The target is a putative Fe-Mo cluster-binding NifX family protein from bacteria, and the binder is a nanobody whose residues are numbered sequentially along the chain.

Target sequence: MKIAVTYDRGNVFQHFGQTTQFKIYEVEDQHVISQDVADTNGDGHGALAGFLTRLGVKTLICGGIGAGARNALSEAGIKLYPGVEGNADEAVNSLLSGSLQFDPETQCSHHHEGGEDHDCGHHHHGESCHD

Starting nanobody sequence: QVQLVQSGGGLVQAGGSLRLSCAASVRSGNIFAMGWYRQAPGKQRELVADILLNGNALYADSGKGRFTISRDNAKNTVYLQMNRLKPEDTAVYYCHADTLGRSYEEAWGQGTQVTVSS

Predicted starting complex, target first:
């Protein structure tokens, strides 16, 4: 079984459409038996869903995610646990124990600590993650 | 090994309600997620709802706000309450479990027909 996490320097990355890395976990005997960081090509959510499908990923853990990406993942048959924060390895272990904290209603998070003009879609400031 | 036995389903008028049940029998390994999928004729099987041991639930958009998944950990049983049913909810509903023992395995229930008449 392969689980992917949107990944940035040990943590769950918060913007699915902008993710440049996935950490891929292969699970056997109730344990992670291998893990690898895979670089993306930086394309939009449809290409990312295709990328995960080609890797044989069945389940995705991510942070924020928009409606277009949710639809693409659903069409690819990938089960999605969104709205996850913190350490990626810990998130996977929590899922496998049935204790993962996730927010099924989360939207793409792009709120900043010092700037406010970021969105997932690359438009003007709009607070939208649909793109 | 995990076996899933479903009950519930049947024929109901649009706007009505049904409750599906699925009991798990575990011989070995751990179930970390249980849920429901559905398949209408000529369509691919799709997720309806998923629930973890801690009770956190995930819903597909098609049933969001109308369907509720719950679990009774003491009975190893999950339930799908389906309210305000529509003709487009007509499908075979399958209980599903993600299990982890020596290897990852999926367990599937036998399927139950849900038919919603207009």
């Amino acid at each position: 079984m392969k689980i992917a996490v949107t990944y940035d320097r040990g943590n769950v990355f918060q913007h699915f459409g902008q993710t440049t890395q996935f950490k891929i976990y292969e699970v056997e005997d109730q344990h992670v038996i291998s893990q690898d960081v895979a670089d993306t090509n930086g394309d939009g959510h449809g290409a990312l869903a295709g990328f995960l499908t080609r890797l044989g990923v069945k389940t995705l853990i991510c942070g924020g995610i928009g409606a277009g990406a949710r639809n693409a993942l659903s069409e690819a048959g990938i089960k999605l646990y969104p709205g996850v924060e913190g350490n990626a390895d810990e998130a996977v272990n929590s899922l496998l124990s049935g204790s993962l904290q996730f927010d099924p209603e989360t939207q793409c998070s792009h709120h900043h600590e010092g700037g406010e003009d970021h969105d997932c879609g690359h438009h003007h400031h709009g607070e939208s993650c649909h793109d | 090994q995990v076996q899933l036995v479903q009950s519930g389903g049947g024929l109901v008028q649009a706007g009505g309600s049904l409750r599906l049940s699925c009991a798990a029998s575990v011989r070995s390994g751990n179930i970390f997620a249980m849920g429901w999928y559905r398949q209408a004729p000529g369509k691919q099987r799709e997720l309806v709802a998923d629930i973890l041991l801690n009770g956190n639930a995930l819903y597909a958009d098609s049933g969001k706000g109308r369907f509720t998944i719950s679990r009774d950990n003491a009975k190893n049983t999950v339930y799908l309450q389906m309210n305000r049913l529509k003709p487009e909810d007509t499908a075979v509903y399958y209980c599903h479990a993600d299990t982890l023992g020596r290897s990852y395995e999926e367990a599937w229930g036998q399927g139950t027909q849900v038919t919603v008449s207009s």

Every structure and every binding outcome described here is computed by a structure prediction model; none has been measured.

The first mutant carries L to K at position 52, in CDR2. In the parent sequence, L52 nestles among the target's Y81, L95, G98, L100 and F102, a largely hydrophobic group.

The L to K mutation at position 52 is predicted to compromise affinity for the target severely, so the parent sequence stands. The model finds no reliable placement for K52. A likely reason is that a charged lysine is costly to bury where leucine met mostly greasy side chains.

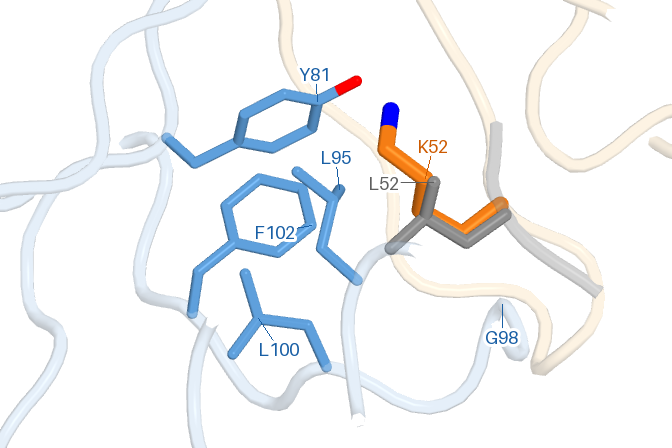
Binder position 52 with L (gray) replaced by K (orange), beside target residues Y81, L95, G98, L100 and F102 (blue). Each close-up shows one of several predicted models, with close polar atoms joined by dashes; only those that persist from model to model count as bonds in the text.

The next mutant pairs F to Y at position 32, in CDR1, with L to R at position 100, in CDR3. F32 rests against the target's M1, L95 and L96; L100 lies against V27, Q30 and L96.

In this double mutant, the predicted interaction with the target is preserved, and the parent sequence is kept. Y32 still covers L95 and L96 but leaves M1, while R100 keeps only Q30. Arginine's long, polar side chain may suit the neighborhood of Q30 well enough to offset the lost hydrophobic contact, though the pair cannot be separated.

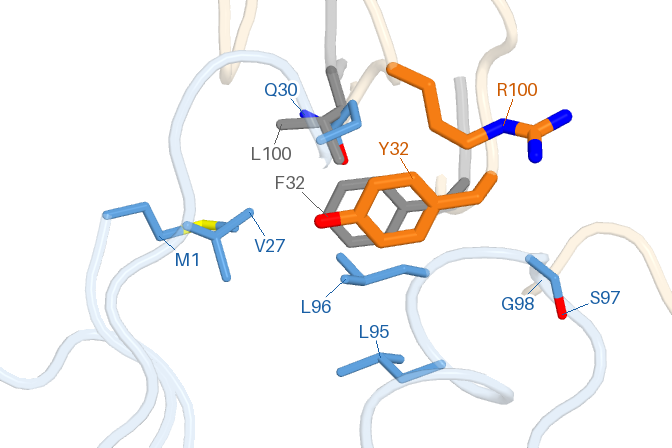
Binder substitutions F to Y at position 32 and L to R at position 100, near target residues M1, V27, Q30, L95 and L96.

A single substitution follows: N to G at position 56, in CDR2. The side chain of N56 hydrogen-bonds to the backbone of the target's L100 and lies against F102.

Predicted engagement of the target by the N to G mutant intensifies, and G56 joins the parent sequence. Yet G56 has no side chain to form that hydrogen bond and only grazes F102. The contacts therefore do not explain the gain; they show only that the asparagine's bond is dispensable in the model.

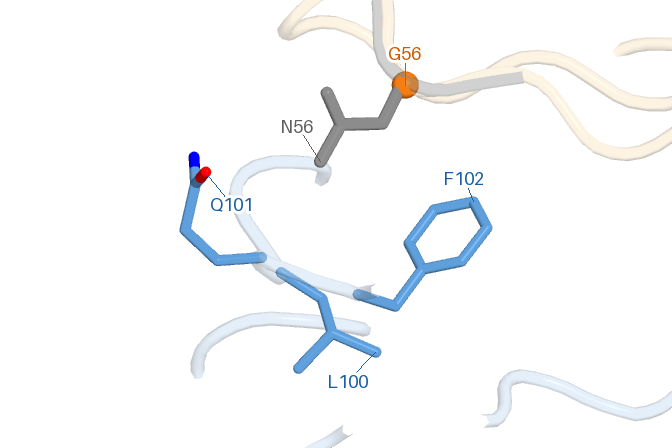
Binder position 56 with N replaced by G, near target residues L100, Q101 and F102.

Three substitutions come together next: F to R at position 32, L to F at position 52 and A to Y at position 57. F32 covers the target's M1, L95 and L96, L52 fills its place among Y81, L95, G98, L100 and F102, and the small A57 just reaches F102 and P104.

Binding with this trio is predicted to worsen greatly, and the parent sequence is unchanged. None of the three new residues is placed with confidence. Arginine brings charge to a hydrophobic patch, and both aromatic rings are bulkier than what they replace; any of these could contribute, and the mutant cannot say which matters most.

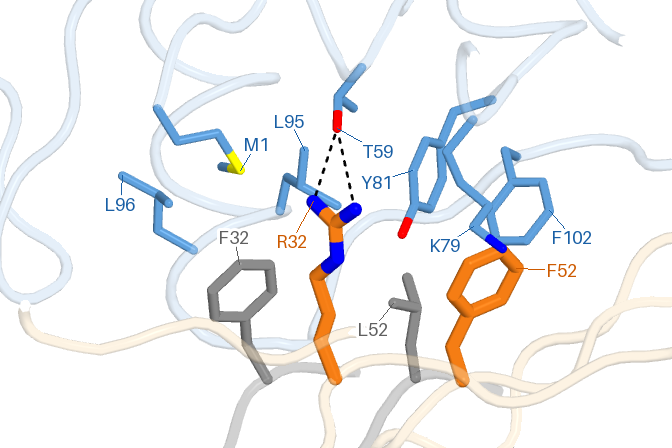
Binder substitutions F to R at position 32 and L to F at position 52, near target residues M1, Y81, L95, L96 and F102.

Another triple mutant combines S to G at position 28 in CDR1 with L to M at position 52 and L to A at position 53. S28 has no steady contact with the target. L52 sits in its hydrophobic surroundings, and L53 lies on G98, with a hydrogen bond between the two backbones.

Were the binder to take on these three changes, the predicted result would be a large loss of binding; the parent sequence remains. M52 keeps Y81, G98, L100 and F102 but gives up L95, and A53 merely brushes G98 without the backbone bond. The weakened contact at 53 may reflect alanine's smaller side chain, but the loss belongs to the set.

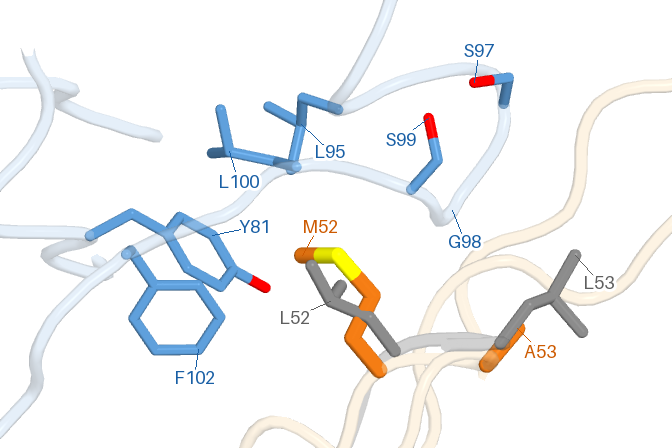
Binder substitutions L to M at position 52 and L to A at position 53, near target residues Y81, L95, G98, L100 and F102.

Position 52 now changes alone, L to Y. The leucine being replaced still touches Y81, L95, G98, L100 and F102 of the target.

Scoring L to Y at position 52 suggests much poorer predicted binding to the target, and the parent sequence is retained. Y52 has no dependable position in the model. Tyrosine is larger than leucine and carries a polar hydroxyl, either of which may fit badly here.

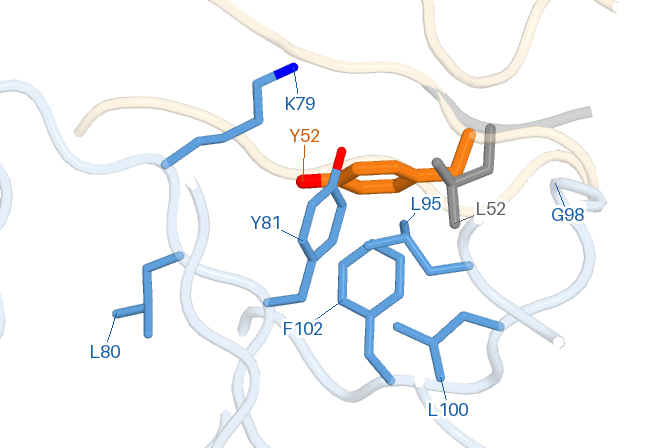
Binder position 52 with L replaced by Y, laid onto the earlier design's pose near target residues Y81, L95, G98, L100 and F102.

The following mutant joins A to T at position 33 in CDR1, L to I at position 58 in CDR2 and R to K at position 102 in CDR3. A33 lightly meets the target's K79 and Y81, L58 lies on F102, and R102 forms a backbone-to-backbone hydrogen bond with D29.

The triple mutation is predicted to compromise affinity for the target, though less drastically than the preceding change, and is not carried forward. T33 and K102 keep their old contacts, and I58 even adds K79 and Y81. Elsewhere, F32 loses L95. That may contribute, but the added contacts at 58 clearly do not guarantee a better mutant.

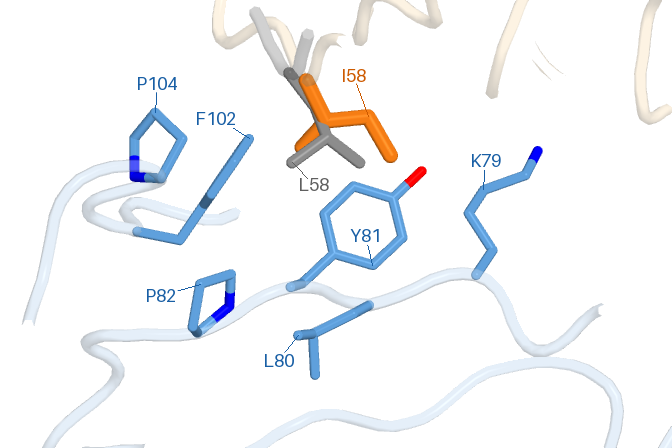
Binder position 58 with L replaced by I, near target residues K79, Y81, F102 and P104.

Position 58 is next changed on its own, L to M. In the parent sequence, L58 rests on the target's F102.

In the L to M mutant, the predicted interaction with the target is weakened greatly, so L58 stays. M58 keeps F102 and adds P104. Both side chains are hydrophobic, and the contacts offer no explanation for so large a loss.

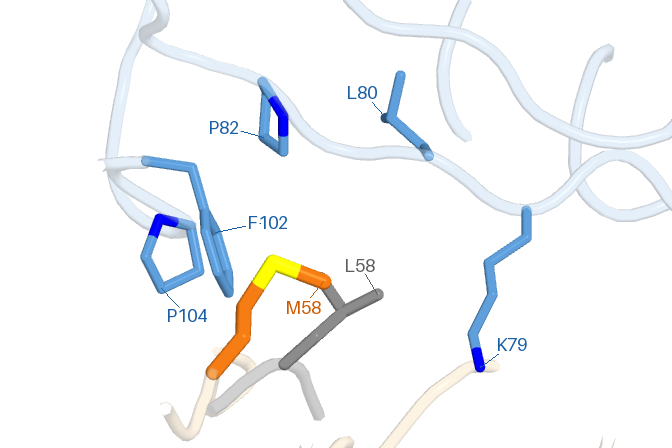
Binder position 58 with L replaced by M, near target residues K79, L80, F102 and P104.

At position 50, in CDR2, D is replaced by Q. D50 forms a salt bridge with the target's K79 and a hydrogen bond to Y81.

Predicted engagement of the target by the D to Q mutant wanes sharply, and the parent sequence keeps its aspartate. Q50 has no trustworthy placement. Glutamine is polar but uncharged, so it cannot replace the salt bridge to a positively charged lysine, a likely source of the loss.

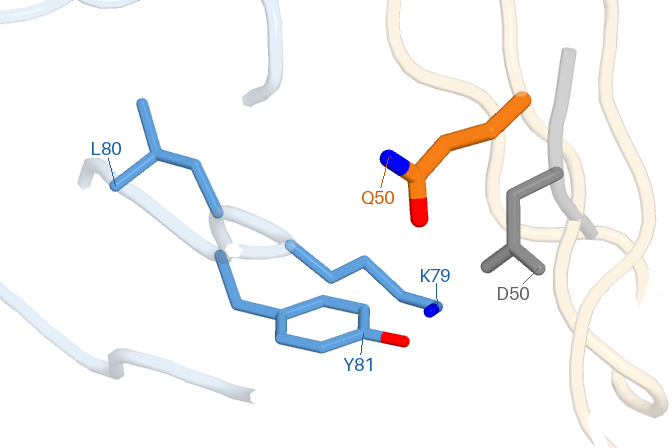
Binder position 50 with D replaced by Q, near target residues K79, L80 and Y81.

D50 changes again, now to G, alongside S to A at position 103 and E to G at position 106, both in CDR3. D50 holds K79 and Y81 as before; S103 skims the target's E28 and D29, and E106 has no steady contact.

Binding with these three substitutions is predicted to worsen greatly, leaving the parent sequence as it was. G50 makes no lasting contact and A103 grazes only E28, while L58 gains Y81. Losing the charge at 50 is again a plausible cause, although the other two changes are present as well.

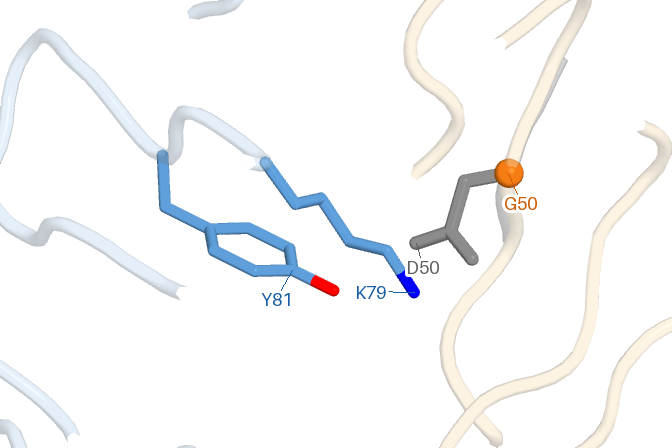
Binder position 50 with D replaced by G, near target residues K79 and Y81.

The next trio is F to Y at position 32, L to F at position 52 and Y to A at position 104, in CDR3. F32 meets M1, L95 and L96, L52 occupies its usual hydrophobic surroundings, and Y104 lies on the target's M1.

Were the binder to take on this trio, the predicted result would be a large loss of binding, and the parent sequence survives. The model places none of the three replacements confidently. Alanine removes the aromatic ring at 104, and phenylalanine brings a bulkier one to 52; the trial cannot divide the blame.

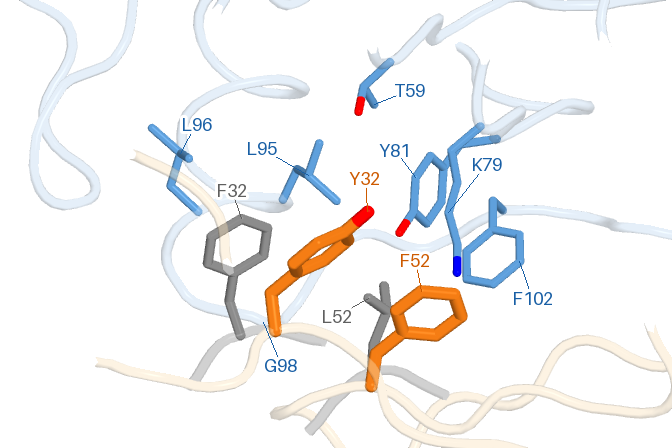
Binder substitutions F to Y at position 32 and L to F at position 52, near target residues Y81, L95, L96, G98 and F102.

Three loop residues change next: D to Y at position 50, L to Q at position 53 and G to I at position 101. D50 bridges to K79, L53 shares a backbone hydrogen bond with G98, and G101 shares one with the target's Q30.

Scoring this mutant suggests much poorer predicted binding to the target; the parent sequence stands. Y50 still lies against K79 but has no salt bridge, Q53 touches G98 without the backbone bond, and I101 has no steady contact. The shared loss may come from these missing polar links together.

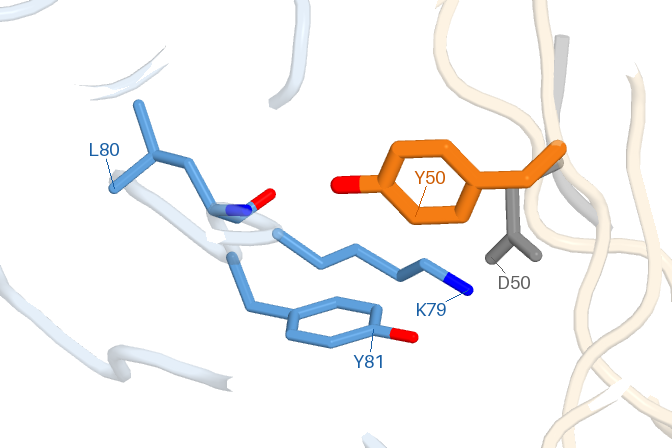
Binder position 50 with D replaced by Y, near target residues K79, L80 and Y81.

Position 53 then changes alone, L to P. L53 lies on the target's G98 and bonds to it backbone to backbone.

The L to P mutation is predicted to compromise affinity for the target greatly, and L53 remains. P53 still touches G98, but the backbone bond is gone. L52 also loses G98 and L100, and F32 loses L96, despite new contacts from N30, N54 and G101. Proline's ring restricts the backbone, which may disturb this part of the loop.

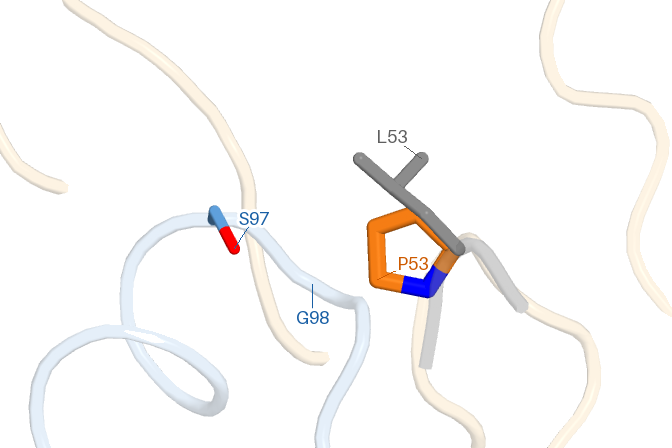
Binder position 53 with L replaced by P, near target residues S97 and G98.

L53 is next exchanged for S, together with G to A at position 101. The parent residues provide backbone hydrogen bonds to G98 and Q30 respectively.

In this double mutant, the predicted interaction with the target is strengthened, and S53 and A101 join G56 in the parent sequence. S53 keeps both the backbone bond and the contact with G98. A101 only skims D29 and Q30, but N54 now touches G98, and Y104 reaches I3 and hydrogen-bonds to T59. These gains may outweigh the lost bond at 101; neither substitution can claim them alone.

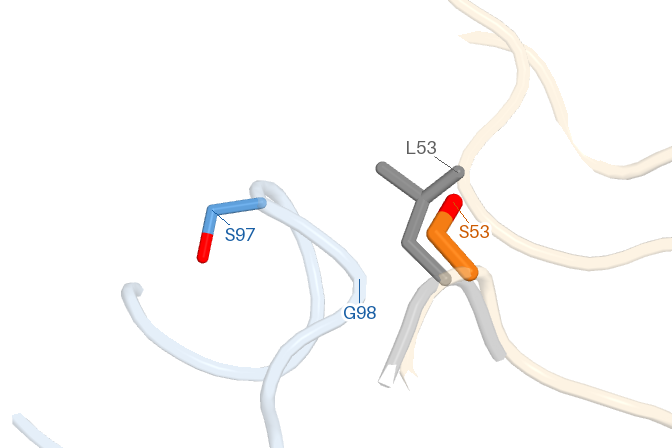
Binder position 53 with L replaced by S, near target residues S97 and G98.

From this new parent sequence, S53 returns to L, L58 becomes M, and T99 in CDR3 becomes V. S53 bonds to G98 through its backbone, L58 now covers K79, Y81, F102 and P104, and T99 has no steady contact.

Predicted engagement of the target by this triple mutant intensifies, and all three changes are carried forward. L53 keeps the backbone bond, M58 adds L80 to its contacts, and V99 remains without steady ones; N54 loses G98. Methionine's long, flexible side chain may help it span this patch, but its earlier failure alone makes context important.

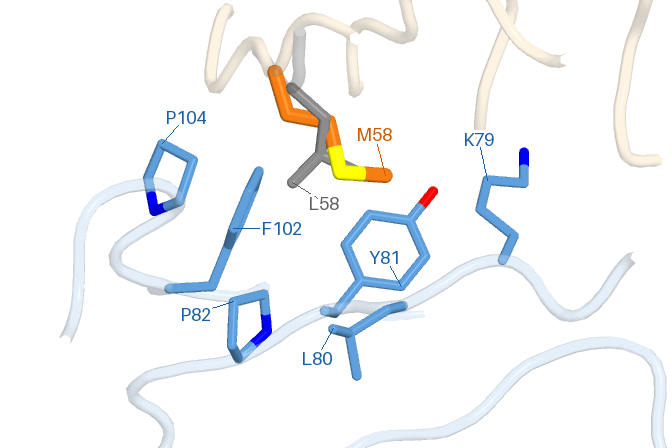
Binder position 58 with L replaced by M, near target residues K79, L80, Y81, F102 and P104.

The last mutant has S to T at position 103. S103 only grazes the target's V27.

Binding with S to T is predicted to hold, so the parent sequence is left unchanged. T103 brushes E28 as well as V27. The extra methyl group adds little contact, consistent with the flat outcome.

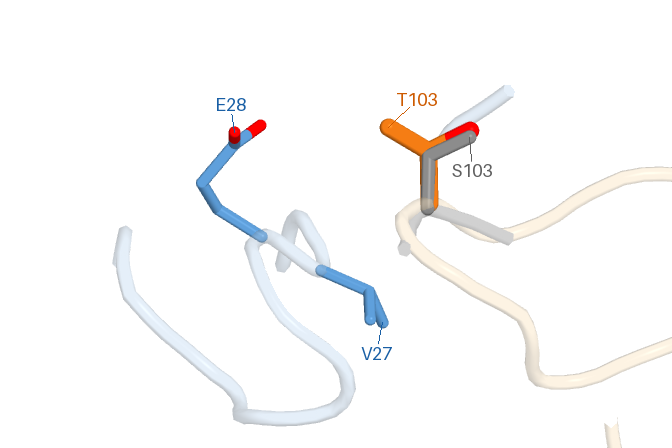
Binder position 103 with S replaced by T, near target residues V27 and E28.

The best design overall is therefore the parent sequence that entered this last comparison. It differs from the start by G56, M58, V99 and A101, and its predicted binding is far better than the starting nanobody's.

Final nanobody sequence: QVQLVQSGGGLVQAGGSLRLSCAASVRSGNIFAMGWYRQAPGKQRELVADILLNGGAMYADSGKGRFTISRDNAKNTVYLQMNRLKPEDTAVYYCHADVLARSYEEAWGQGTQVTVSS

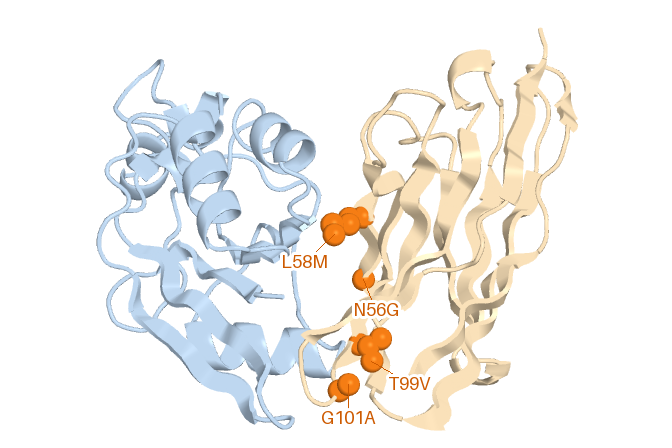
The whole final complex, with the target in pale blue, the binder in pale orange and the side chains changed from the start as orange spheres.

For this target, the predictions favor a binder whose CDR2 combines a hydrophobic anchor with a negative charge. Leucine at 52 suits the group formed by Y81, L95, G98, L100 and F102; lysine and tyrosine each fail there alone, and phenylalanine and methionine appear only in losing combinations. Aspartate at 50 answers K79, and the loss with glutamine alone argues for keeping the charge.

At 53, the backbone bond to G98 seems to matter more than the side chain: leucine and serine both keep it in improving mutants, whereas proline loses it and fails alone. Position 58 favors a hydrophobic residue, but methionine's value depends on its surroundings. Glycine at 56 is favored, for reasons the contacts leave open.

In CDR1, an aromatic residue at 32 covers L95 and L96; tyrosine is tolerated in one pair, while arginine occurs only in a losing trio. In CDR3, alanine at 101 accompanies a gain and isoleucine a loss, so a small residue is the safer choice. Y104 meets M1, K2, I3 and V27 in the final model and is worth keeping, though its removal was never tested alone. Above all, the predictions advise against charge or added bulk at 52, loss of the acid at 50, and proline at 53.